# Side-chain replacements in a minibinder against a winged helix-turn-helix regulator

The target is a winged helix-turn-helix transcriptional regulator from Actinomycetes, or possibly one domain of it.

Target sequence: MAAMFKALADPVRLRLLSRVASHPNGEACVCDIADVGVSQPTVSHHLKKLREAGLLTSERRATWVYYRPAPGVLASLGEFLADTEKAGKEEISPAARAS

Starting minibinder, 94 residues: SDEELLKEFAKRNKKEVQENPEPFFNLFNAGLVEFVKRRPKMSKKEAKKLFDKDFKWFARFLRKLGVSKKEFKRAYKKHKKRFLKAIEEARKNQ

Co-folded model of the target and the binder:
Amino acid sequence: MAAMFKALADPVRLRLLSRVASHPNGEACVCDIADVGVSQPTVSHHLKKLREAGLLTSERRATWVYYRPAPGVLASLGEFLADTEKAGKEEISPAARAS
Amino acid sequence: SDEELLKEFAKRNKKEVQENPEPFFNLFNAGLVEFVKRRPKMSKKEAKKLFDKDFKWFARFLRKLGVSKKEFKRAYKKHKKRFLKAIEEARKNQ
Repeated sequence: MAAMFKALADPVRLRLLSRVASHPNGEACVCDIADVGVSQPTVSHHLKKLREAGLLTSERRATWVYYRPAPGVLASLGEFLADTEKAGKEEISPAARAS
Repeated sequence: SDEELLKEFAKRNKKEVQENPEPFFNLFNAGLVEFVKRRPKMSKKEAKKLFDKDFKWFARFLRKLGVSKKEFKRAYKKHKKRFLKAIEEARKNQ
């Protein structure tokens, strides 16, 4: 989680990850996510940073590159969100859910 | 701590949260959808309850950063609808 929040300290990276994560079918063409108010070289730079942080994976299909959340990124976010409610409640533990 | 990580994230993104909170709501929704999809035995009733509890917590957090009540009300309605639709669709294909 710390690596995710550090990488998302930049509003452009936040917008890019958000668009990929919310895109139908779990993946997005670079053409569908790149309109975030900056130039294409700047978009490419930030997408590289997100890949290096382990938040996105990419795949080239013909002339286009497609992006997905890296395996487990959304699951980790969901566990974080669900556990923050339970951090103030002692009724449910992660071990009970794992079984 | 997770609470401290979220505080630091919000501090660094305060202006973006105030001007454009939709990406935060999108990520919140995506995370909770994945959480429920990995738990096929969780009832729809339980999923609704989880969304409402976590959205209230998340909304309180963003309100401290200056997001308006009007934006929260709109986001709740939109993202709860999207959340429930995504869960329903995932379960139809099982």

The site is largely helical, combining nonpolar target residues such as Phe5, Leu14, Leu17 and Leu81 with charged ones such as Arg15, Glu79 and Glu85. All structures and binding outcomes here are computed, and none has been tested experimentally. Each variant modifies the current lead, the best binder so far, which is initially the starting design.

1. With Asn13→Leu, Leu27→Gly and Phe35→Thr, the binder is predicted to bind far more weakly. Originally, Asn13 hydrogen-bonds to the backbone of target Leu8, Leu27 rests on target Leu17 and Ser18, and Phe35 covers target Gly78, Glu79 and Ala82. The variant cannot be placed reliably, and no single replacement can be blamed.

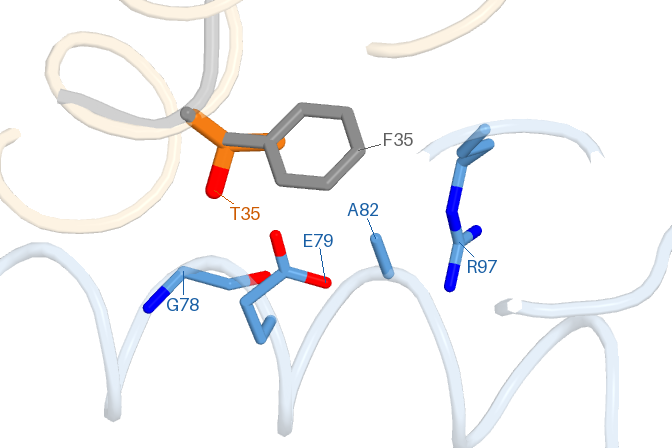
Phe35→Thr laid onto the starting pose near target Gly78, Glu79 and Ala82, with the old side chain gray, the new orange and target residues blue. These views use one predicted model apiece and draw its polar contacts as dashes; only those that persist from model to model count as bonds in the text.

2. Asp54→Ser comes out far ahead in the prediction and becomes the current lead. The aspartate, in helix 3, lies against the similarly charged target Glu85, whereas serine hydrogen-bonds to the backbone of target Leu81. Relief of charge repulsion is a likely explanation, perhaps aided by the new bond.

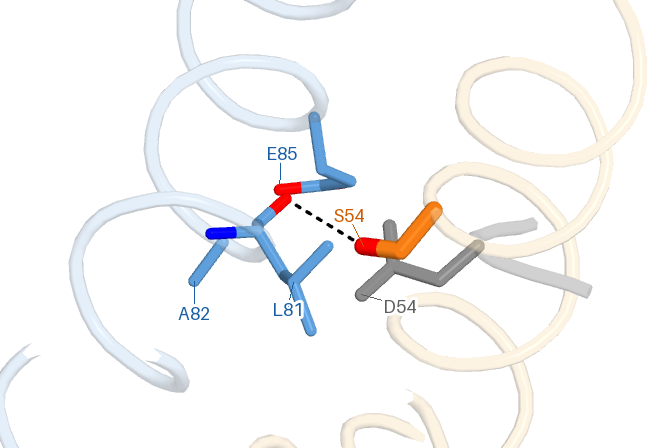
Asp54→Ser beside target Leu81, Ala82 and Glu85.

3. The pair Arg12→Phe and Leu27→Ile underperforms in silico. Position 12 still meets target Ala9, and isoleucine adds target Leu14 to the contacts of position 27. Elsewhere, binder Asn13 and Ala30 lose their packing against target Ala9 and Ala21, respectively, which may outweigh that gain.

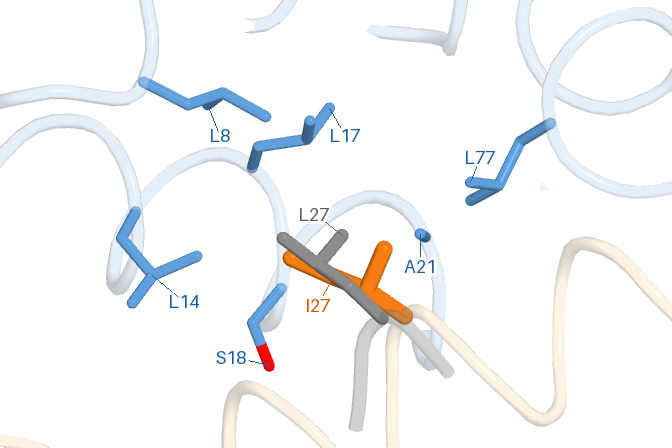
Leu27→Ile among target Leu14, Leu17 and Ser18.

4. Combining Ala30→Phe, Glu34→Ile and Ser54→Leu leaves the design far behind in the prediction. In the lead, Ala30 touches target Ala21 and Glu34 lies against target Leu74 and Ala75. Phenylalanine may crowd its site, and leucine cannot make the serine's side-chain hydrogen bond, but without a dependable pose these remain conjectures.

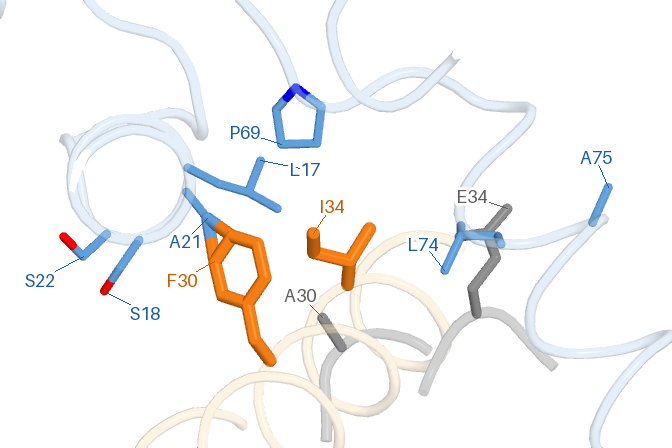
Ala30→Phe and Glu34→Ile near target Ala21, Leu74 and Ala75.

5. Glu4→Lys leaves predicted binding essentially unchanged and is not adopted. Neither side chain makes lasting contact with the target, which probably explains why this helix 1 position tolerates charge reversal.

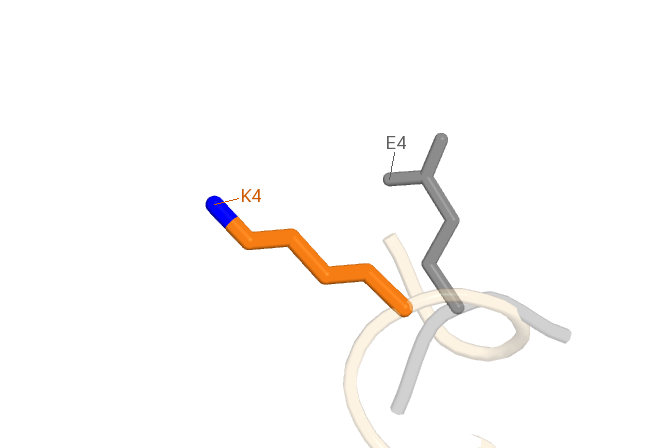
Glu4→Lys, with no target residue near enough to draw.

6. A variant carrying Glu34→Leu, Phe35→Leu and Arg39→Thr is predicted to bind much more weakly. Position 34 keeps its partners, but Leu35 reaches only target Gly78, and the loop residue at 39 loses its salt bridge to target Glu79. Binder Leu32 also leaves target Leu81, suggesting that this whole patch loosens.

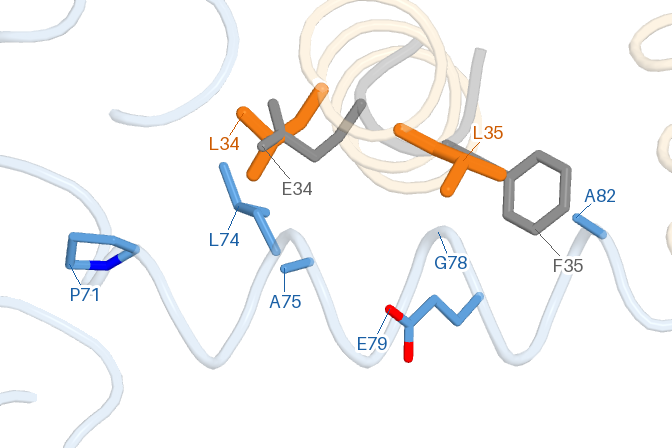
Phe35→Leu and Glu34→Leu facing target Leu74, Ala75, Gly78 and Glu79.

7. Leu6→Ala together with Leu32→Ala comes out behind in the prediction. Position 6 loses a marginal contact with target Phe80, and position 32, formerly packed against target Leu81, now only grazes it. Reduced nonpolar burial is a plausible cost, though the two effects are not separated.

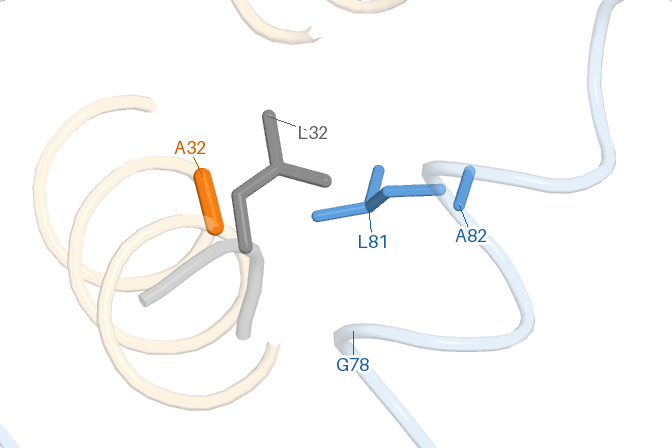
Leu32→Ala near target Gly78, Leu81 and Ala82.

8. With Glu34→Ile and Phe35→Lys, the design underperforms heavily in silico. Ile34 retains target Leu74 and Ala75, while Lys35 forms a salt bridge with target Glu79 but leaves Gly78. Binder Leu32 and Ser54 both lose their hold on target Leu81. A charge pair may be a poor substitute for a ring over the flat surface that glycine offers.

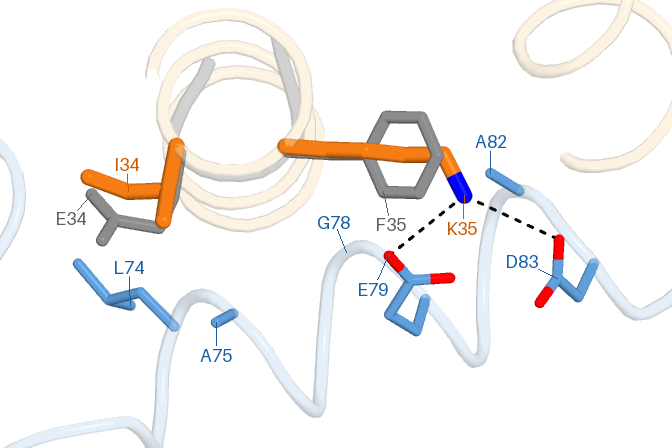
Phe35→Lys and Glu34→Ile opposite target Leu74, Ala75, Gly78 and Glu79.

9. The combination of Leu27→Ile, Phe58→Glu and Phe72→Leu is predicted to bind more tightly, and all three pass into the current lead. Ile27 again adds target Leu14, position 58 still only brushes target Leu81, and position 72 stays off the interface. Some packing is lost elsewhere, but binder Leu5, Phe28 and Trp57 gain target Lys6, Leu77 and Leu81, respectively. The benefit may come from this wider repacking and cannot be assigned to one replacement.

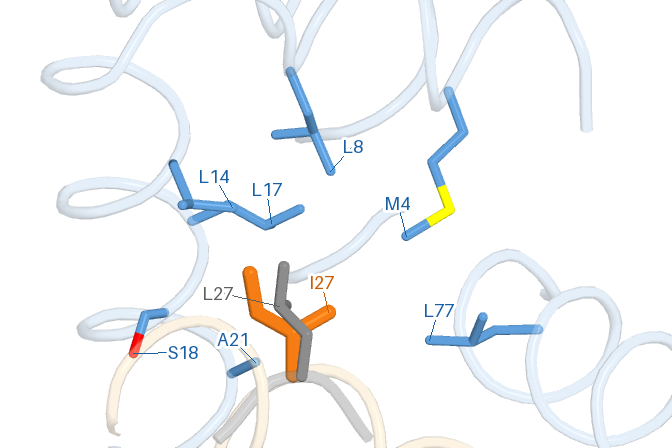
Leu27→Ile with target Leu14, Leu17, Ser18 and Leu77.

10. Arg12→Tyr, Phe35→Leu and Lys56→Ser jointly fall behind in the prediction. Tyr12 stays on target Ala9, and Ser56 gains packing and a backbone hydrogen bond at target Ile92. Leu35, however, no longer reaches target Ala82, again covering less of that helix than phenylalanine does.

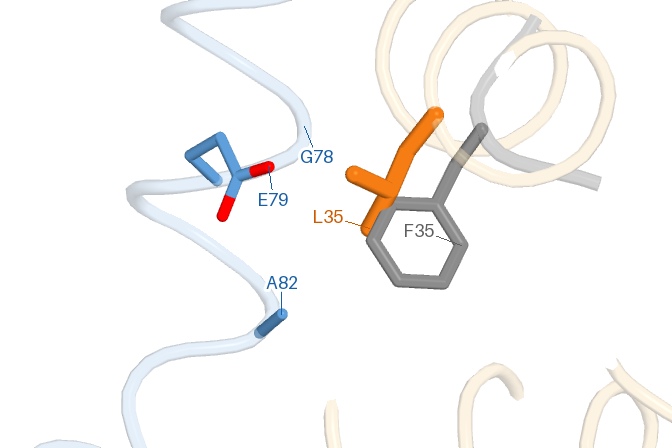
Phe35→Leu beside target Gly78, Glu79 and Ala82.

11. Leu32→Tyr is predicted to bind more weakly. Tyrosine still contacts target Leu81, but binder Trp57 loses that residue, and binder Phe9 loses target Phe5 and Leu14. The larger, more polar side chain seems to disturb packing beyond its own position.

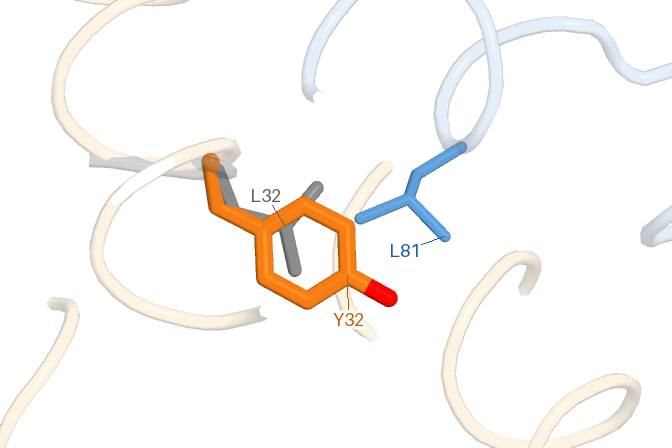
Leu32→Tyr next to target Leu81.

12. Glu16→Val, Ile27→Val and Gly31→Leu together underperform by a wide margin in silico. Position 16 loses its salt bridge to target Arg15, and position 27 loses target Leu14. Where glycine hardly met the target, Leu31 presses against its Val73, Leu74 and Leu77. The pose shifts and binder Phe28 and Leu32 leave target Leu81, possibly because the added bulk acts as a wedge.

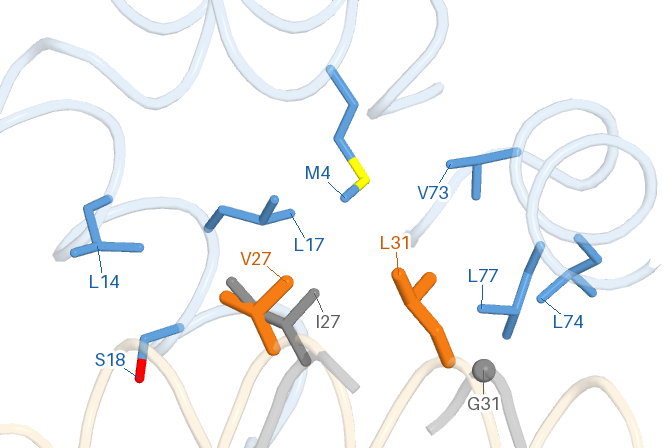
Ile27→Val and Gly31→Leu near target Leu14, Val73, Leu74 and Leu77.

13. Glu4→Lys with Ile27→Val outperforms the current lead in silico and replaces it. Lys4 makes no stable contact, while Val27 keeps target Leu14, Leu17 and Ser18. Alongside some packing losses, binder Asp2 gains a hydrogen bond to the backbone of target Ala2, and binder Phe28 reaches target Phe5. The replaced residues' own contacts do not explain the improvement.

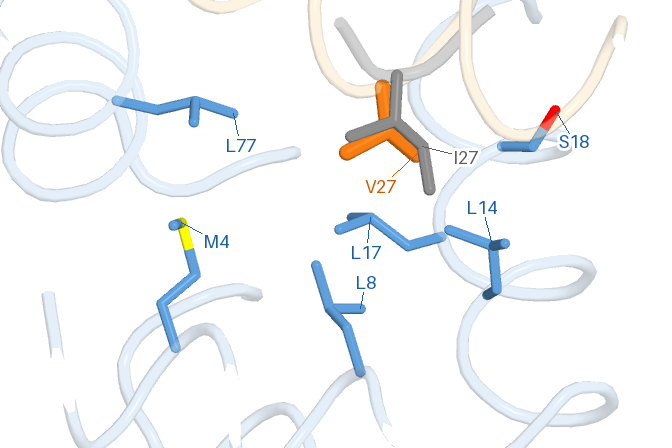
Ile27→Val among target Leu14, Leu17 and Ser18.

14. Val27→Ile plus Lys41→Gly comes out level in the prediction, so the lead stands. Position 27 keeps the same partners, and loop position 41 has none in either form. Both β-branched side chains appear to fit at 27.

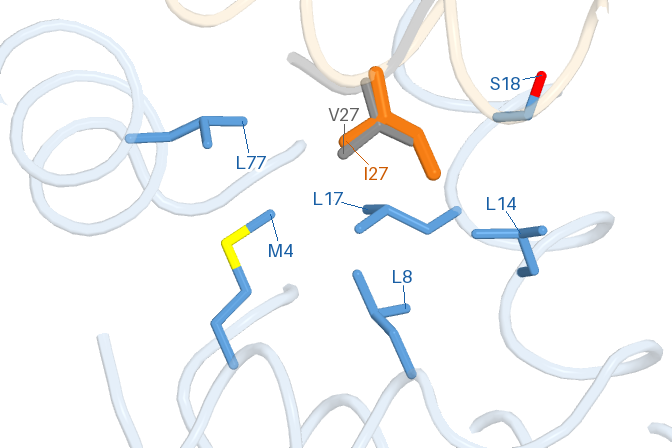
Val27→Ile facing target Leu14, Leu17 and Ser18.

15. With Arg12→Phe, Val27→Ile and Lys41→Gly, predicted binding is weaker. Phe12 keeps target Ala9 and Gly41 remains out of contact, but Ile27 loses target Leu14 and the hydrogen bond from binder Asp2 disappears. Comparison with variant 14 points to the replacement at position 12.

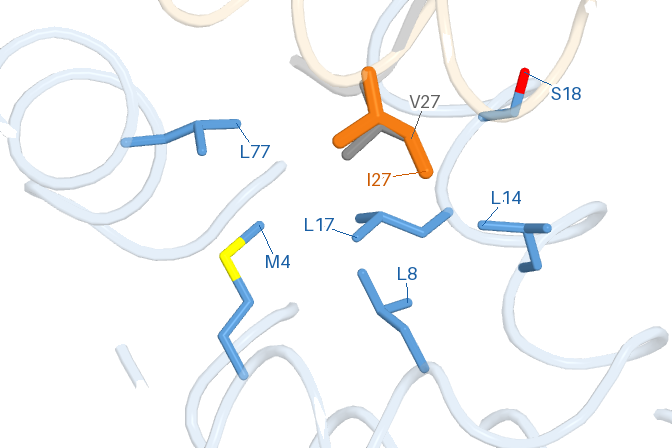
Val27→Ile with target Leu8, Leu14, Leu17 and Ser18.

16. Arg12→Phe alone comes out far behind in the prediction. Both side chains lie against target Ala9, yet binder Asp2 again loses its bond to target Ala2. An aromatic ring may suit this position less than a flexible, charged chain, although the contacts do not account for the size of the loss.

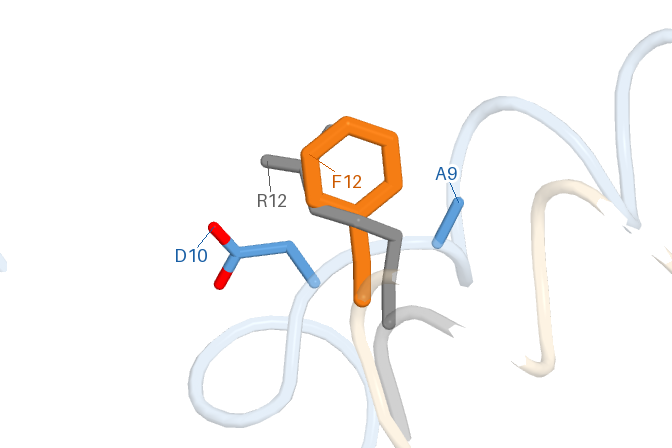
Arg12→Phe beside target Ala9 and Asp10.

The best design overall is variant 13, which carries Glu4→Lys, Leu27→Val, Asp54→Ser, Phe58→Glu and Phe72→Leu. Its interface is modelled with confidence, and it is predicted to bind far more tightly than the starting design.

Final sequence: SDEKLLKEFAKRNKKEVQENPEPFFNVFNAGLVEFVKRRPKMSKKEAKKLFDKSFKWEARFLRKLGVSKKELKRAYKKHKKRFLKAIEEARKNQ

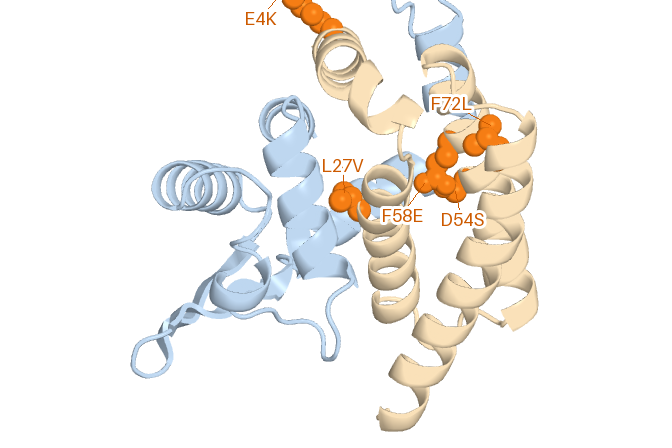
The final complex, with the target pale blue, the binder pale orange and side chains that differ from the start as orange spheres.

The predictions favor a broad nonpolar binder face: Phe9 on target Leu8 and Leu14, valine or isoleucine at 27 on target Leu14 and Leu17, and Phe28, Leu32 and Trp57 around target Leu81. They also favor keeping Phe35 over target Gly78 to Ala82, although it is never replaced alone. Among polar positions, the preferred design retains Arg12 at target Ala9, Asn13 at the backbone of target Leu8 and Glu16 paired with target Arg15. The clearest predicted gain comes from a small, neutral serine at 54.

The predictions argue against negative charge beside target Glu85, an aromatic ring at binder position 12 and tyrosine at 32. More tentatively, since the evidence comes from combined replacements, they also disfavor added bulk at 30 or 31 and very small side chains at 27 or 32.